# Side-chain substitutions in an antibody Fv directed at an Actinomycetes cyclase

The target was a cyclase from Actinomycetes.

Target sequence: MPILRVQHSVPSFDTWKQLFDRDPIDRKRSGVRHYWIRRGVADPAMVMVDLEFAEFDEAEEFRHRLHGLWAGPAHPLVQDPQTWIIETVESVEL

Starting heavy (HC) and light (LC) chains, each numbered sequentially: VH: QVQLVQSGAEVKKPGASVKVSCKASGYTFTDHTINWVRQAPRQGLEWMGMISPNNRNTRYAQKFKDRVTMTRDTSTSTVYMELSSLRSEDTAVYYCARYFSEDIILGLVYWGQGTLVTVSS VL: DIVMTQTPLSLSVTPGQPASISCRSSESVLFGTNMNFLYWYLHKPGQPPQLLIYLASDRFSGVPDRFSGSGSGTDFTLKISRVEAEDVGVYYCMQRASEPYTFGGGTKVEIK

Predicted structure:
Amino acid sequence: MPILRVQHSVPSFDTWKQLFDRDPIDRKRSGVRHYWIRRGVADPAMVMVDLEFAEFDEAEEFRHRLHGLWAGPAHPLVQDPQTWIIETVESVEL
Amino acid sequence: QVQLVQSGAEVKKPGASVKVSCKASGYTFTDHTINWVRQAPRQGLEWMGMISPNNRNTRYAQKFKDRVTMTRDTSTSTVYMELSSLRSEDTAVYYCARYFSEDIILGLVYWGQGTLVTVSS
Amino acid sequence: DIVMTQTPLSLSVTPGQPASISCRSSESVLFGTNMNFLYWYLHKPGQPPQLLIYLASDRFSGVPDRFSGSGSGTDFTLKISRVEAEDVGVYYCMQRASEPYTFGGGTKVEIK
Repeated sequence: MPILRVQHSVPSFDTWKQLFDRDPIDRKRSGVRHYWIRRGVADPAMVMVDLEFAEFDEAEEFRHRLHGLWAGPAHPLVQDPQTWIIETVESVEL
Repeated sequence: QVQLVQSGAEVKKPGASVKVSCKASGYTFTDHTINWVRQAPRQGLEWMGMISPNNRNTRYAQKFKDRVTMTRDTSTSTVYMELSSLRSEDTAVYYCARYFSEDIILGLVYWGQGTLVTVSS
Repeated sequence: DIVMTQTPLSLSVTPGQPASISCRSSESVLFGTNMNFLYWYLHKPGQPPQLLIYLASDRFSGVPDRFSGSGSGTDFTLKISRVEAEDVGVYYCMQRASEPYTFGGGTKVEIK
């Protein structure tokens, strides 16, 4: 299952989280199956979000819409956004 | 309470520069972007750009990109907007403004009182 | 840049009568399925602009319910069900869907 990996800094986590929770792209309708929000331990302004999709094309479309959000309404909330579409090669429970 | 207090009115000649200040109080200064909006006489409101006081990141409307500079001083909780190469059409009231606290999708809610800049020969 | 076109440029309204202001954007301000980044402001003489409506249709806290917003995509309307003397001023629509954020040209509302 492809994962869209998102990384950016946020000047205010709480302000960013409020827009994220309003879900302007509609994660469920866009095919997001599961997502994780992670923060840097040493740098709490660093935020990473992984979003899991069934299909590559869904992940690519969501990535496109997300860049649109950052170019407009979310621009004040995030810094240096980066994205990757990745696949899980190995997952092991020890 | 959130307050934005701007510097006083200014009169300038064409070709000069003006620097307008906006002092913030009642909140954590570095948590919120400050926007600048102006209104020329008999004209509408015009967004000029914004600054993130956390790290000095700025976004300028293309119209102003070559003439506007926004800065901040975290020790005084103050942002500055400097407009250079002034023309008579830059005569306007200049506002600083901030989004509503935790929900920026509500738009700009906190505004300074405005600063009249008059450019005359 | 997204151009915001307001009509009419001015309204002269008898107190207690309705008013309607149109705003059209050159590009859609709809994000996702139902989130229109369209805002209405009132600029009264001697005061800074006041937010009335956010996301096309939601009233900001403290705004009287005689103000209502509607529309989606590119066509939007602000209605005042009964105009009062305190409603005098210039009304602006604004978009935040794309930088630079842009305002309409304004609609002046007066009491006649």

All structures and effects on binding were computational predictions rather than measurements.

1. With HC R56G, LC F31W and LC N34D, predicted association was strongly favored over the starting design, and all three substitutions were kept. LC Trp31 preserved the phenylalanine's packing against target Pro24, Gly68 and Leu69 and also reached Pro73, suggesting that the broader ring suited this nonpolar patch. Neither of the other positions held a stable contact before or after, although their contributions could not be excluded.

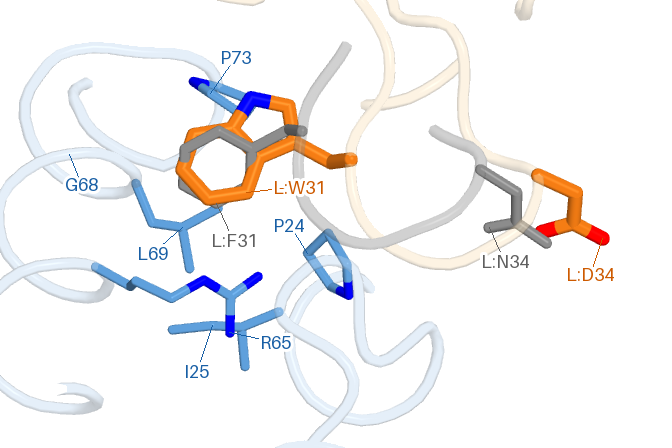
LC F31W and N34D near target Pro24, Gly68, Leu69 and Pro73, with old side chains gray, new ones orange and target residues blue. Throughout, dashed lines are the polar contacts of just the one model drawn; the description keeps to bonds found in a majority of the models.

2. The design adding HC N54S and R59S showed a large gain in predicted affinity and was carried forward. HC Ser54 kept a hydrogen bond to target Gln79 but gave up packing against Pro11, while HC Ser59 only grazed target His75, against which the arginine had rested. These reduced contacts did not explain the gain.

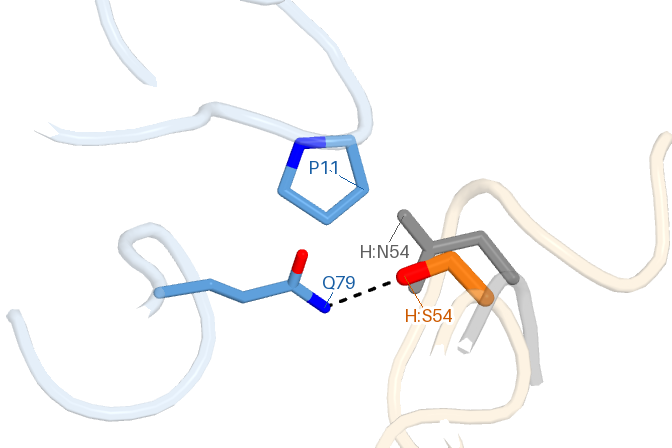
HC N54S beside target Pro11 and Gln79.

3. Given HC Y99V, HC I104W and LC W31L, binding was expected to fall far short of design 2, the best design so far. HC Trp104 reached target Gln18, Leu19, Pro73 and Leu77, whereas the isoleucine had lacked a stable contact in design 2. However, HC Val99 lost target Pro76, and LC Leu31 lost target Pro24 and Gly68. The added bulk apparently could not compensate for the aromatic packing removed elsewhere.

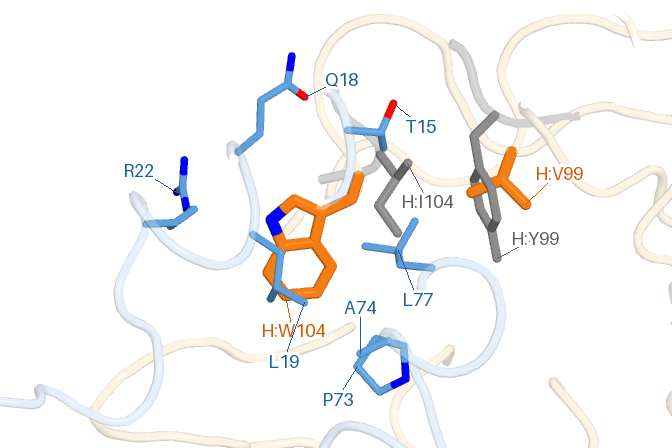
HC I104W and Y99V with target Gln18, Leu19, Pro73 and Leu77.

4. The pairing of HC I105L with LC Y101R was predicted to be detrimental. HC Leu105 gained packing against target Leu19 and Arg22. LC Arg101 hydrogen-bonded to the target backbone at Gly72 and His75 but lacked the tyrosine's packing against Gly72. Contacts of LC Glu99 with target Ala71 and of HC Tyr99 with target Pro76 also disappeared, suggesting a poorer fit along this segment.

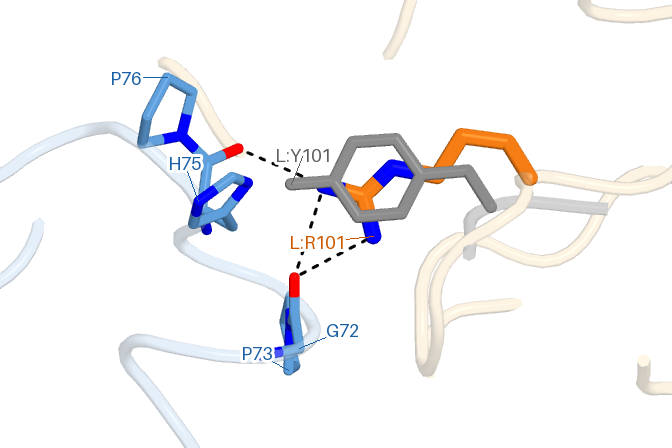
LC Y101R beside target Gly72, Pro73, His75 and Pro76.

5. In the models, the design with LC F37L and A97R performed far worse than the best design so far. LC Phe37 had spanned target Leu19, Pro24 and Pro73, whereas leucine reached only Pro73, and LC Gly32 lost its backbone hydrogen bond to target Pro24. LC Arg97, like the alanine, merely brushed target Gly72 and Pro73, so it probably offered little in return.

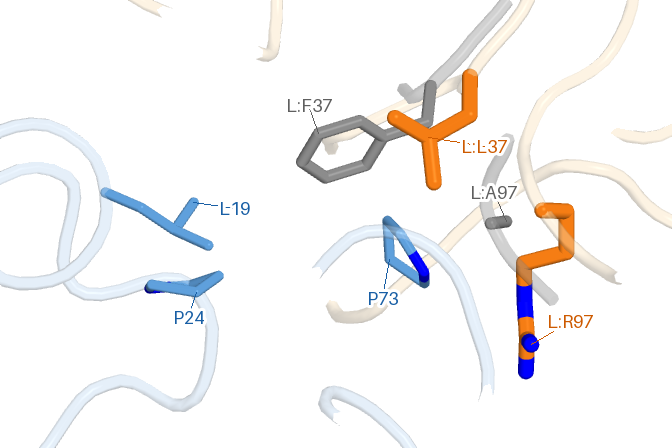
LC F37L and A97R with target Leu19, Pro24 and Pro73.

6. For the binder carrying HC Y99F, LC G32Y and LC A97V, computed association was strongly disfavored relative to design 2. The complex could not be modelled reliably, leaving the new contacts unknown. LC Gly32 had bonded backbone to backbone with target Pro24, and a tyrosine might have crowded so close an approach, but this remained conjecture.

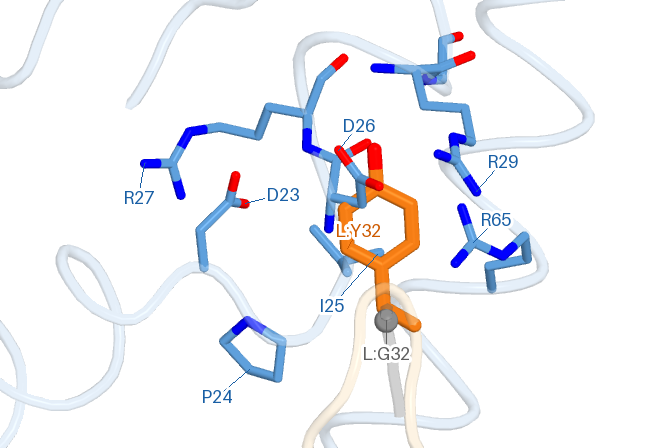
LC G32Y, laid onto the earlier design's pose, near target Asp23, Pro24, Ile25 and Asp26.

7. Combining HC I105Y with LC F37A brought a large loss in predicted affinity. HC Tyr105, unlike the isoleucine, lay against target Leu19 and Arg22 and hydrogen-bonded to the Leu19 backbone. LC Ala37, however, no longer reached target Leu19, Pro24 or Pro73. As in design 5, the loss of this phenyl ring was a plausible cause.

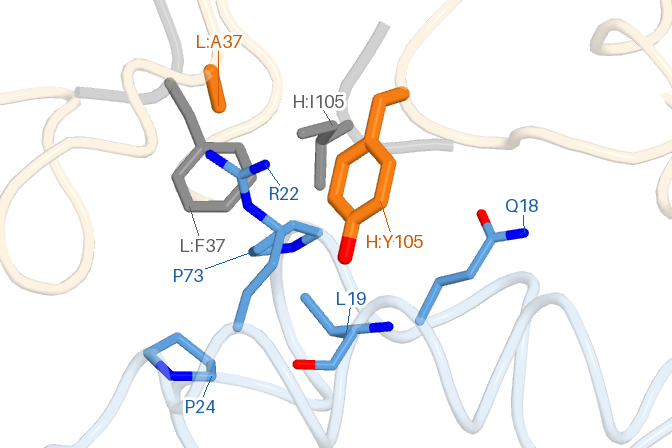
HC I105Y and LC F37A with target Leu19, Arg22, Pro24 and Pro73.

8. With HC H32S, S54N and I104L, the design was expected to bind less well than the best design so far. HC Leu104 gained packing against target Thr15 and Leu77, HC Asn54 kept the bond to target Gln79, and HC Ser32 lost only a marginal contact with target Thr15. The cost may have been indirect, since hydrogen bonds from HC Ser52 to target Gln79 and from HC Asp103 to target Gln18 disappeared.

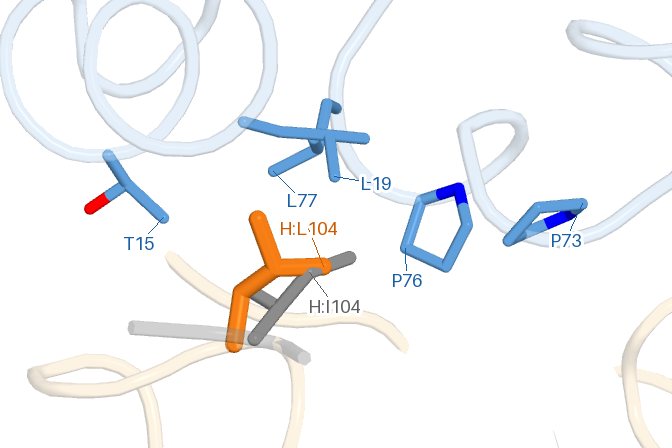
HC I104L among target Thr15, Leu19, Pro76 and Leu77.

9. The combination of HC S54N, HC D103S and LC P100Y was predicted to be beneficial, and it replaced design 2 as the best design so far. HC Asn54 now rested against target Gln79 and hydrogen-bonded to Asp80, which HC Asn55 also engaged. HC Ser103 gave up the aspartate's salt bridge to target Arg22 and backbone hydrogen bond with Gln18, while LC position 100 still made no stable contact. New contacts from HC Thr30 to target Gln79 and from HC Asp31 to target Pro11 may have helped offset this. Because S54N also appeared in design 8, it could not be credited alone.

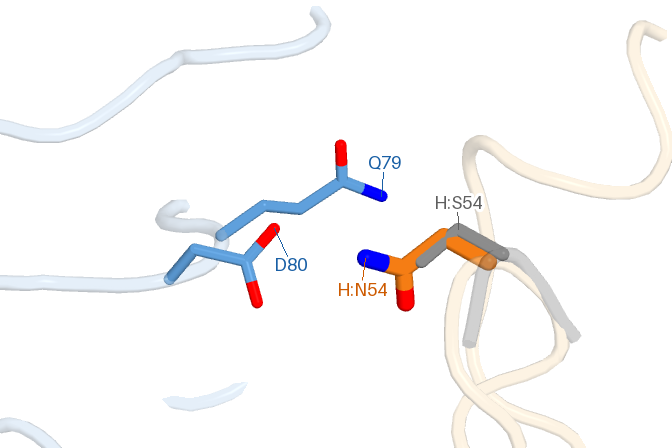
HC S54N beside target Gln79 and Asp80, with the old binder laid onto the new pose.

10. The design with HC S52I, I104E and L106Y performed far worse than design 9 in the predictions. HC Ile104 had lain against target Gln18, Leu19 and Arg22 in design 9, whereas glutamate met only Leu77. HC Tyr106 lost the leucine's packing against target Pro76 and Leu77, and HC position 52 stayed peripheral. Charge and extra bulk probably disturbed a surface better served by aliphatic side chains.

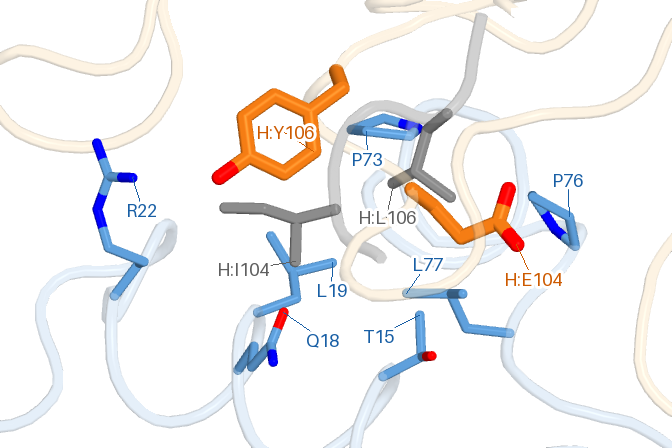
HC I104E and L106Y with target Gln18, Leu19, Arg22, Pro76 and Leu77.

11. With HC M50Y, HC I104M and LC W31F, modelled association was disfavored relative to the best design so far. HC Tyr50 added a hydrogen bond to the existing packing against target His75, but HC Met104 lost target Arg22 and LC Phe31 lost target Gly68. The result was consistent with the preference for tryptophan suggested by design 1.

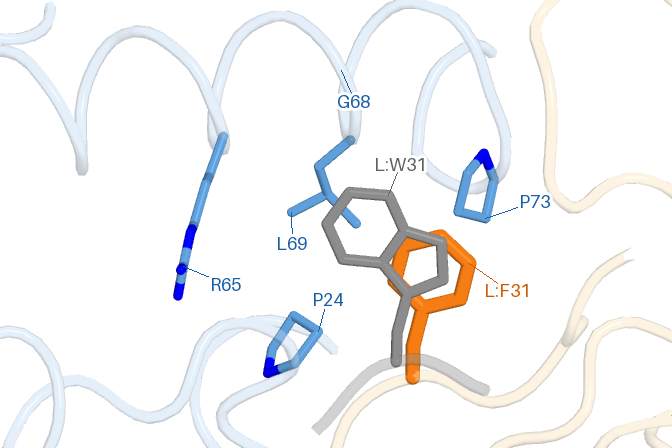
LC W31F beside target Pro24, Gly68, Leu69 and Pro73.

12. Introducing HC N54T, Y99M and E102L produced a large loss in computed affinity. HC Thr54 bonded to target Gln79 instead of Asp80, and HC Met99 lost target Pro76. HC Leu102 exchanged a backbone hydrogen bond with target Thr15 for packing against Ser12 and Thr15. As in design 3, a nonaromatic side chain seemed unable to replace the tyrosine against the proline ring.

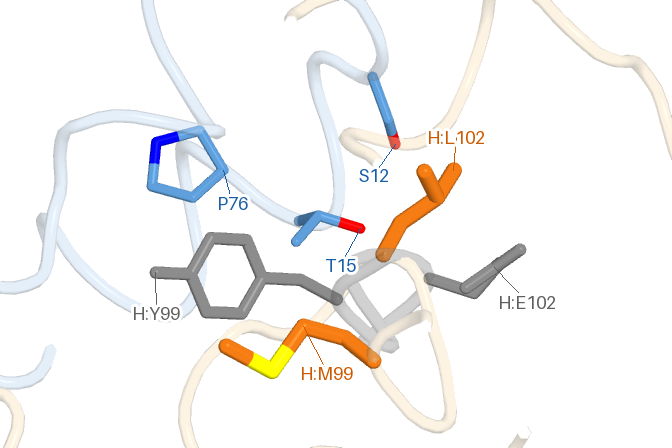
HC E102L and Y99M with target Ser12, Thr15 and Pro76.

13. Given HC D31I, LC W31V and LC Y101N, binding was expected to fall far short of design 9. HC Ile31 met target Pro11 as the aspartate had, but LC Val31 retained only target Pro73, and LC Asn101 lost both the packing and the hydrogen bond at target Gly72. The binder also shifted, suggesting that the two aromatic residues had helped to seat it.

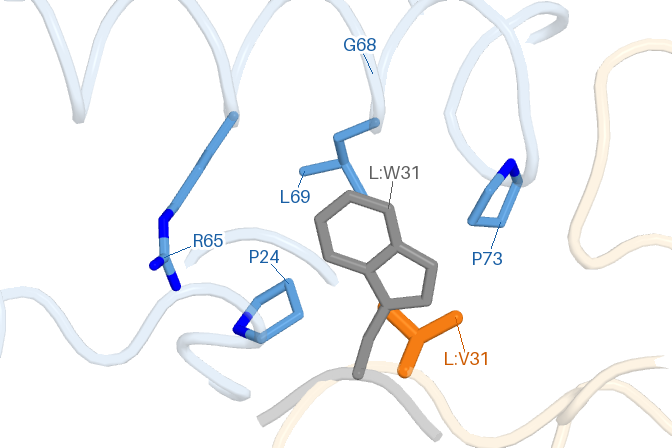
LC W31V beside target Pro24, Gly68, Leu69 and Pro73.

14. Together, HC I104T, LC R96Q and LC A97Q were predicted to be detrimental. The smaller HC Thr104 lost contact with target Gln18, Leu19 and Arg22. LC Arg96 had bonded to the backbone of target Pro73 and lain against Pro73 and Pro76, whereas glutamine only grazed Pro73. LC position 97 remained marginal. The binder settled differently, perhaps because both chains had lost support.

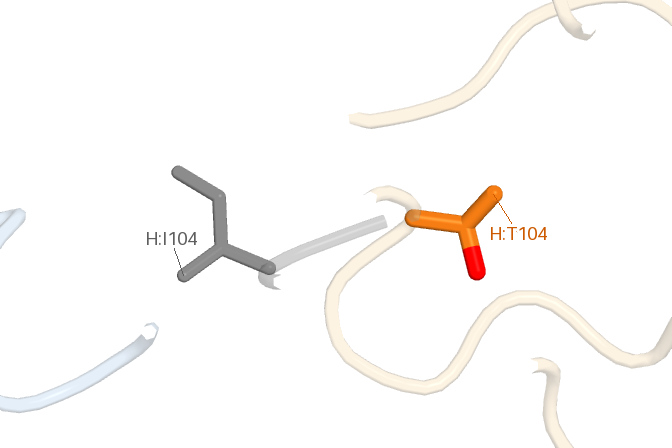
HC I104T, with the old binder laid onto the new pose and no target residue near enough to be drawn.

15. The design with HC N54D and I104R was predicted to perform far worse than the best design so far. HC Asp54 bonded to target Gln79 in place of Asp80. HC Arg104 made a backbone hydrogen bond with target Gln18, but lost the isoleucine's packing and brought a positive charge close to target Arg22. Repulsion there, and possibly between the two aspartates, may have contributed.

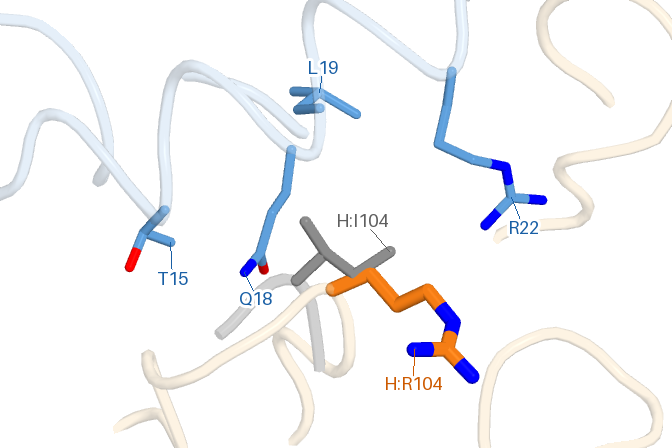
HC I104R beside target Thr15, Gln18, Leu19 and Arg22.

Design 9 ranked best overall, with a confidently modelled interface and far better predicted binding than the start. It carried HC R56G, R59S and D103S together with LC F31W, N34D and P100Y, HC position 54 having returned to asparagine.

Its sequence was: VH: QVQLVQSGAEVKKPGASVKVSCKASGYTFTDHTINWVRQAPRQGLEWMGMISPNNGNTSYAQKFKDRVTMTRDTSTSTVYMELSSLRSEDTAVYYCARYFSESIILGLVYWGQGTLVTVSS VL: DIVMTQTPLSLSVTPGQPASISCRSSESVLWGTDMNFLYWYLHKPGQPPQLLIYLASDRFSGVPDRFSGSGSGTDFTLKISRVEAEDVGVYYCMQRASEYYTFGGGTKVEIK

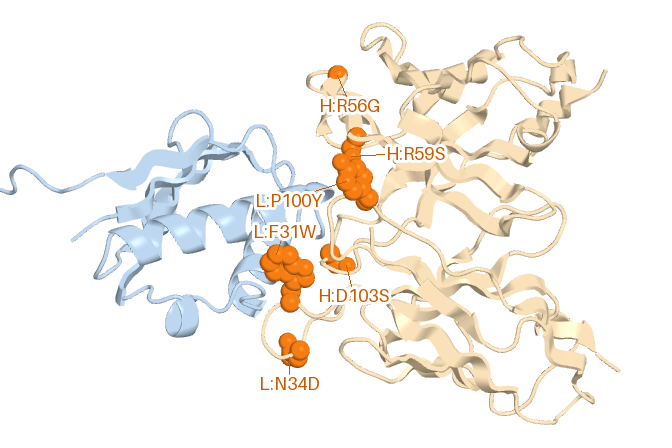
The whole final complex, with the target pale blue, the binder pale orange and side chains that differ from the start shown as orange spheres.

Since no substitution was tested alone, preferences at single positions remained inferences. The predictions chiefly favored aromatic side chains against the target's prolines and glycines: LC Trp31 across Pro24, Gly68, Leu69 and Pro73, LC Phe37 on Pro73, LC Tyr101 on Gly72 and HC Tyr99 on Pro76. They also favored aliphatic packing by HC Ile104 against target Gln18, Leu19 and Arg22, and by HC Leu106 against target Pro76 and Leu77. Polar contacts completed the preferred interface, with LC Gly32 and Arg96 bonding to the target backbone, LC Asp34 pairing with target Arg22, and HC Asn54 and Asn55 bonding to target Asp80. The predictions disfavored designs that shrank the aromatic residues, placed bulk at LC position 32, or replaced HC Ile104, particularly with a charged residue or tryptophan, even when new contacts formed elsewhere.